# Fitting an antibody to a DUF3263 domain-containing protein

A lone tryptophan stands out among the glutamates, alanines and leucines of a largely helical site on the target, a DUF3263 domain-containing protein. The binder is an antibody Fv. All structures and binding outcomes here come from computer prediction, not measurement.

Target: MPLTDTDRALLDFESQWQRHGGAKEEAIRAELALTPARYYQLLGRLIDTAEAQAYDPMLVKRLRRLREERLRDRAARVRLG

Starting design: VH: QVQLVQSGAEVKKPGSSVKVSCKASGGSFRLPFISWVRQAPGQGLEWMGGIATLLKLTNYAQKFQGRVTITADESTSTAYMELSSLRSEDTAVYYCARKTITGEQGELEVIWGQGTMVTVSS VL: DIQMTQSPSTLSASVGDRVTITCRASQSIDDYLAWYQQKPGKAPKLLIYKSSTLASGVPSRFSGSGSGTEFTLTISSLQPDDFATYYCQQWFSTIYTFGGGTKVEIK

Binder residues are marked HC (heavy chain) or LC (light chain) and numbered sequentially along each chain; unmarked residues are the target's. Each mutant is compared with the parent, the best design so far, which stays unless a replacement is stated.

## Mutant 1

How do HC L55->I (CDR-H2), HC T100->M (CDR-H3) and LC Y32->D (CDR-L1) fare together?

Prediction: The mutant ranks far worse, with no reliable docking. In the parent, HC L55 lies against T6, L10, L32 and L34, HC T100 grazes E31, and LC Y32 contacts E25, E26 and R29. Aspartate near those glutamates may be repelled, but no edit is isolated.

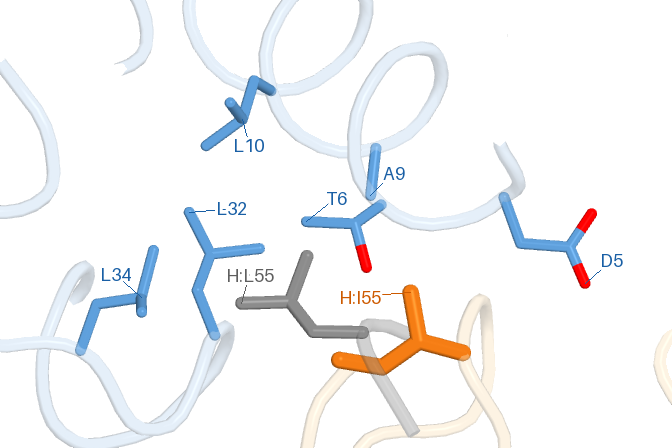
HC L55->I near target T6, L10, L32 and L34, with the old side chain gray, the new orange and target residues blue. The close-ups each come from a single predicted structure, whose polar contacts are dashed; the description keeps to bonds found in a majority of the models.

## Mutant 2

What comes of HC I101->V (CDR-H3) with LC Y32->W?

Prediction: The rank is essentially unchanged. Valine keeps the backbone hydrogen bond to E31 and trades A30 for W17. Tryptophan preserves the packing but not the hydrogen bond to E25, and LC K50 loses its salt bridge to E26. Gains elsewhere, including HC E104 against H20, may compensate.

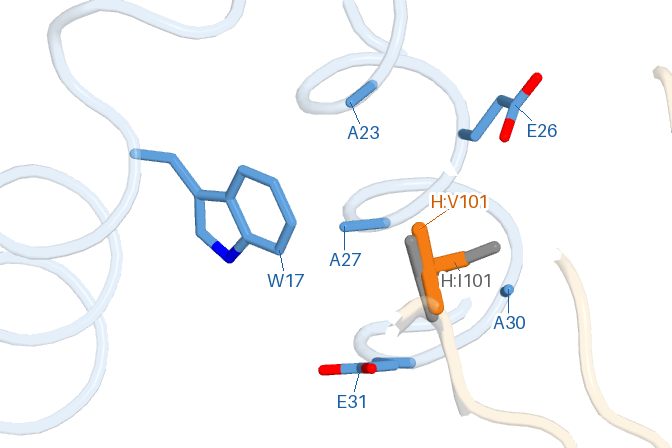
HC I101->V beside target W17, E26, A27, A30 and E31.

## Mutant 3

Does HC T100->S matter?

Prediction: It ranks about level. Serine rests against E31, which threonine only grazes. Both are small and carry a hydroxyl, so the methyl group seems dispensable here.

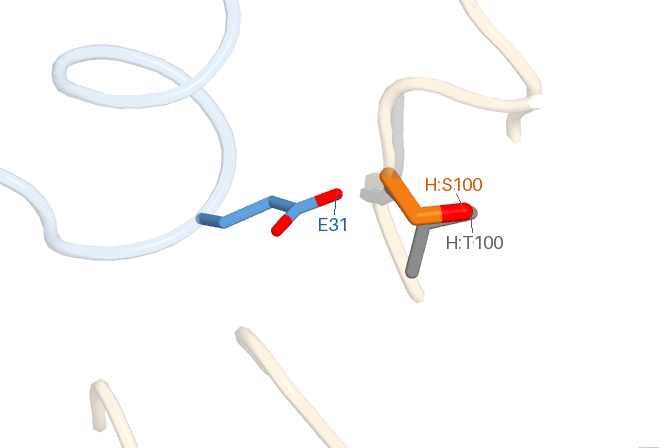
HC T100->S beside target E31.

## Mutant 4

What follows from HC F33->L (CDR-H1) with HC L55->E?

Prediction: The pair is expected to reduce affinity. Leucine retains the contacts with E31 and A33, but glutamate keeps only T6, losing L10, L32 and L34. A charge plausibly suits this leucine patch poorly, though either edit could contribute.

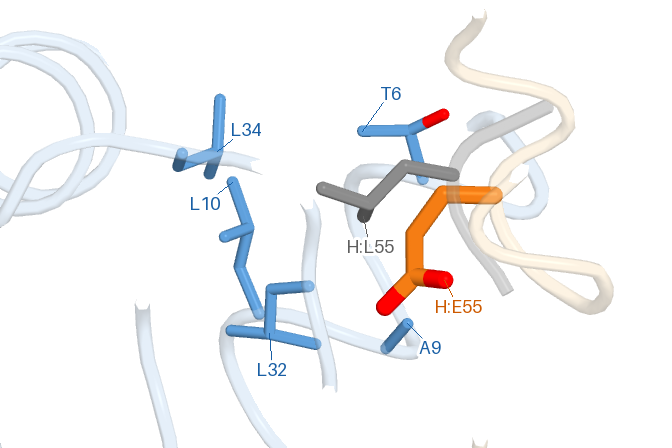
HC L55->E near target T6, L10, L32 and L34.

## Mutant 5

How do HC F33->Y, HC G106->L (CDR-H3) and LC F92->Y (CDR-L3) perform?

Prediction: This mutant ranks better and becomes the parent. The tyrosines preserve existing contacts, HC Y33 with E31 and A33, and LC Y92 with R29. Leucine covers W17, H20 and A23, where glycine merely brushes A23, and HC T100 gains a hydrogen bond to E31. Extra nonpolar burial may help, but the edits share the credit.

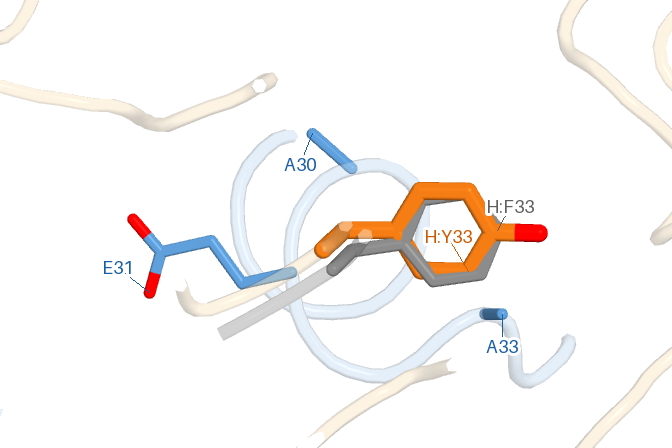
HC F33->Y beside target A30, E31 and A33.

## Mutant 6

What does HC I101->Y do?

Prediction: A reduction in affinity is expected. Tyrosine keeps isoleucine's contacts with W17, E26, A27, A30 and E31, adding a hydrogen bond to E26. However, LC Y32 loses E25, suggesting that the bulkier ring disturbs the surrounding fit.

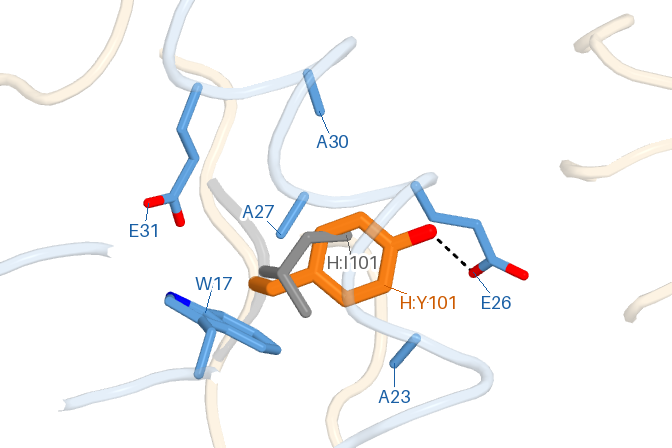
HC I101->Y among target W17, E26, A27, A30 and E31.

## Mutant 7

What happens with HC A52->S and HC L55->S, both in CDR-H2?

Prediction: The pair is expected to enhance affinity and is carried forward. Both positions still touch L32. HC S52 adds a hydrogen bond to the E31 backbone, while HC S55 gives up L34 but bonds to the L32 backbone and, through its own backbone, to T6. HC K56 also reaches D5, and HC N59 bonds to the A33 backbone. Small hydroxyl side chains seem to suit the exposed main chain at this helix end.

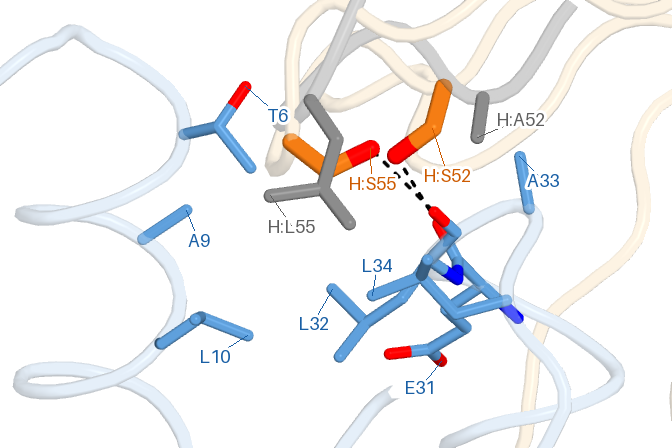
HC L55->S and HC A52->S near target T6, E31, L32 and L34.

## Mutant 8

How does LC Y32->W fare alone?

Prediction: It ranks worse. Tryptophan adds E25 to tyrosine's current contacts, E26 and R29. Yet LC K50 and LC W91 lose their packing against E26, and HC I101 leaves W17. The larger ring may displace its neighbors in this parent.

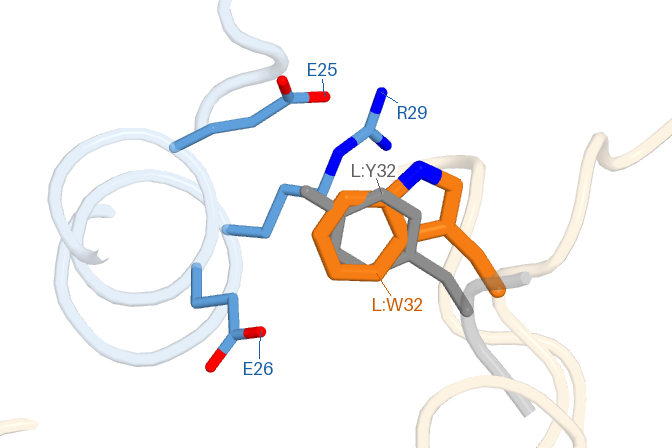
LC Y32->W beside target E25, E26 and R29.

## Mutant 9

What is the effect of LC Y96->W in CDR-L3?

Prediction: The rank hardly moves. A hydrogen bond to the R29 backbone gives way to packing against A30, apparently an even exchange.

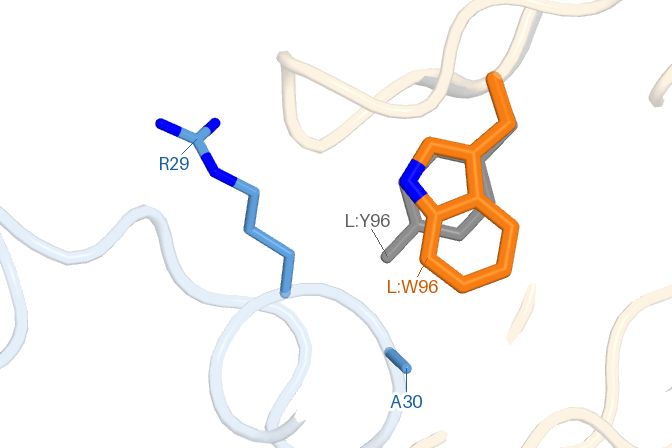
LC Y96->W beside target R29 and A30.

## Mutant 10

Does HC L31->N in CDR-H1 make a difference?

Prediction: It ranks better and becomes the parent. Neither side chain holds a lasting target contact, but neighboring HC R30 gains a salt bridge to E31. The effect seems indirect, perhaps through a change in loop shape.

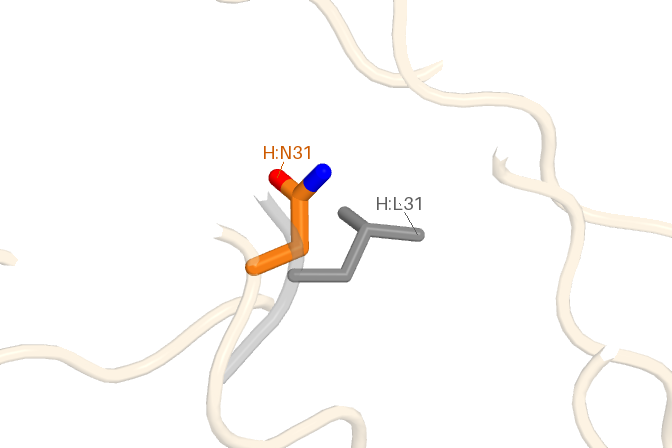
HC L31->N, with no target residue close enough to draw.

## Mutant 11

What about LC T94->V in CDR-L3?

Prediction: Mutant and parent rank about equally. These similarly shaped side chains both lie against L34, so the hydroxyl appears unnecessary.

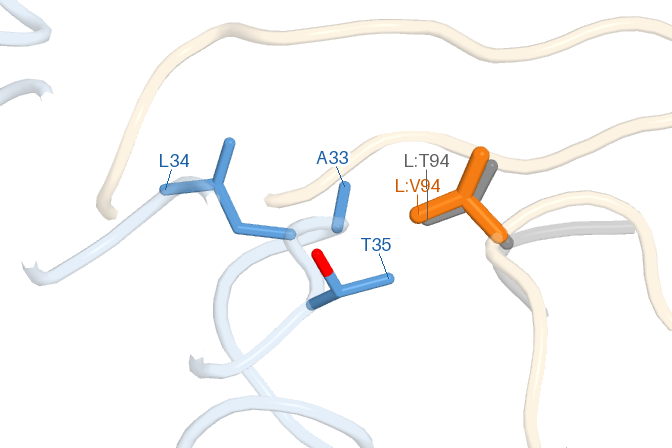
LC T94->V near target A33, L34 and T35.

## Mutant 12

What results from HC R30->N, LC Y32->G and LC S93->H (CDR-L3)?

Prediction: A large reduction in affinity is expected. The salt bridge to E31, the ring against E26 and R29, and serine's faint touch on R29 all disappear. HC Y33 and HC T100 also lose E31, while LC D31 comes near the like-charged E26. Blame cannot be assigned to one edit.

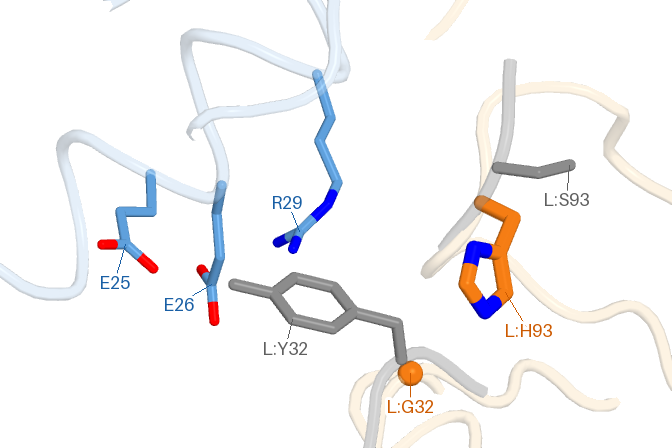
LC Y32->G and LC S93->H near target E25, E26 and R29.

## Mutant 13

How does LC Y32->W fare alongside LC T53->S (CDR-L2)?

Prediction: The combination ranks worse. LC position 53 makes no persistent contact either way. Tryptophan again reaches E25, but LC K50 loses its salt bridge and LC W91 loses E26 and R29, consistent with the crowding suggested by mutant 8.

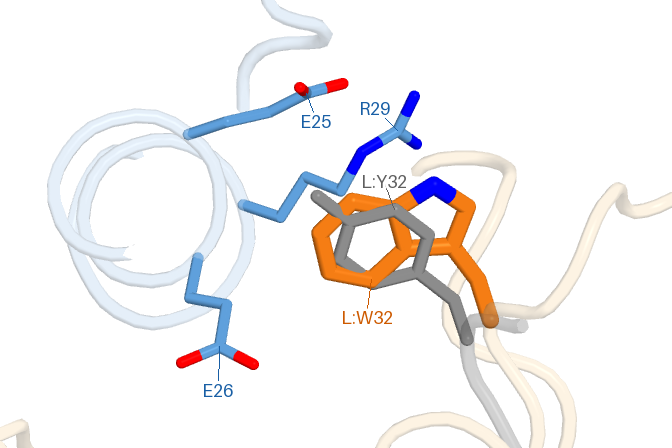
LC Y32->W near target E25, E26 and R29.

## Mutant 14

What do HC R30->Q, HC S52->H and HC T100->Y do together?

Prediction: They rank far worse. Each removes a polar link to E31: arginine's salt bridge, serine's bond to its backbone and threonine's hydrogen bond. Histidine still touches L32 and tyrosine lies against E31, but such packing seems a poor substitute.

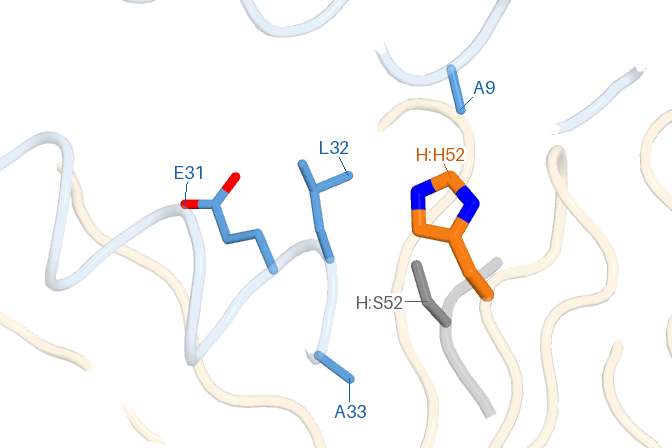
HC S52->H near target A9, E31, L32 and A33.

## Mutant 15

How do HC I101->V and LC Y32->W fare in the current parent?

Prediction: This time they rank far worse. Tryptophan adds E25, but valine loses E26 and A30, and both LC K50 and LC W91 let go of E26. The same pair is neutral in mutant 2, so its effect depends on the surrounding design.

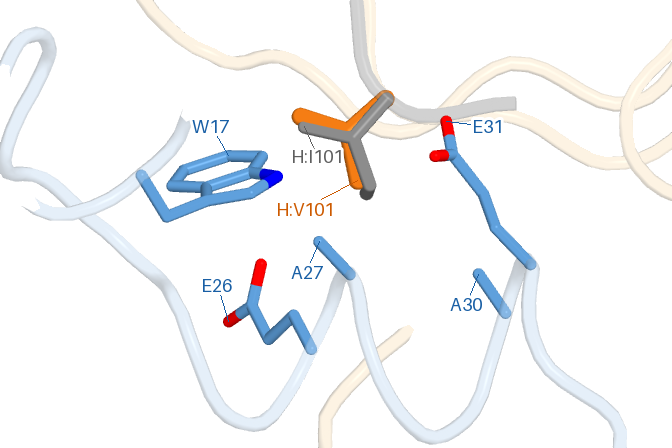
HC I101->V near target W17, E26, A27, A30 and E31.

## Mutant 16

What follows from HC L57->F (CDR-H2) with HC I101->T and HC L108->Y (both CDR-H3)?

Prediction: Affinity is expected to fall sharply. Phenylalanine adds L42 to the contacts with T6 and L34, and tyrosine, replacing a leucine that skims A30, bonds to E26. Threonine bonds to E31 but loses isoleucine's packing on W17, E26, A27 and A30. HC R30, HC Y33 and HC T100 also lose E31. These losses probably outweigh the gains.

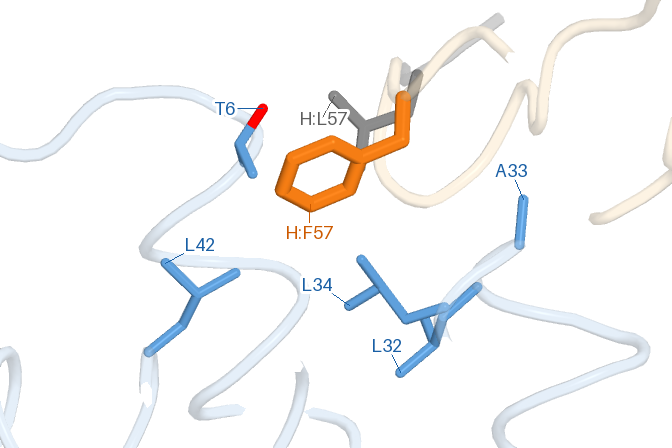
HC L57->F near target T6, L32, L34 and L42.

## Mutant 17

What does HC P32->Y in CDR-H1 do?

Prediction: The mutant ranks worse. Proline sits against E31, whereas tyrosine scarcely reaches it. Although HC L54 gains A9, the HC R30 salt bridge disappears. Proline's rigidity may help position that arginine.

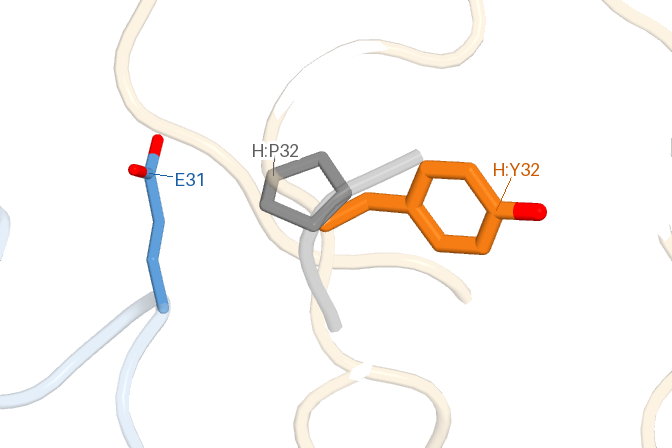
HC P32->Y beside target E31.

## What the target wants

The best design is mutant 10, which ranks far better than the start and has a confidently predicted interface. It carries HC L31->N, HC F33->Y, HC A52->S, HC L55->S, HC G106->L and LC F92->Y.

Final design: VH: QVQLVQSGAEVKKPGSSVKVSCKASGGSFRNPYISWVRQAPGQGLEWMGGISTLSKLTNYAQKFQGRVTITADESTSTAYMELSSLRSEDTAVYYCARKTITGEQLELEVIWGQGTMVTVSS VL: DIQMTQSPSTLSASVGDRVTITCRASQSIDDYLAWYQQKPGKAPKLLIYKSSTLASGVPSRFSGSGSGTEFTLTISSLQPDDFATYYCQQWYSTIYTFGGGTKVEIK

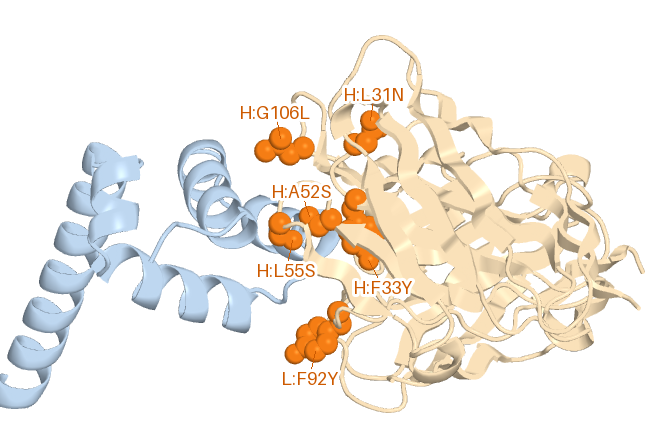
The final complex, with the target pale blue, the binder pale orange and side chains that differ from the start as orange spheres.

The predictions favor surrounding E31 with a positive charge at HC R30, a hydroxyl at HC T100, and packing from HC P32 and HC Y33. HC N31 seems to support this indirectly. Small polar residues at HC 52 and HC 55 suit the backbone of E31 and L32, while HC L54 and HC L57 cover the nearby leucines.

Around W17, they favor aliphatic side chains, HC I101 and HC L106. At E26 and R29, they favor LC Y32 alongside LC W91 and LC Y92, with LC K50 supplying a countercharge to E26. LC 94 tolerates valine, and LC 96 tryptophan.

The predictions argue against tyrosine at HC 32 or HC 101, tryptophan at LC 32 in the improved designs, and combinations that strip polar partners from E31. Acidic residues at HC 55 or LC 32 also look risky, though neither is tested alone.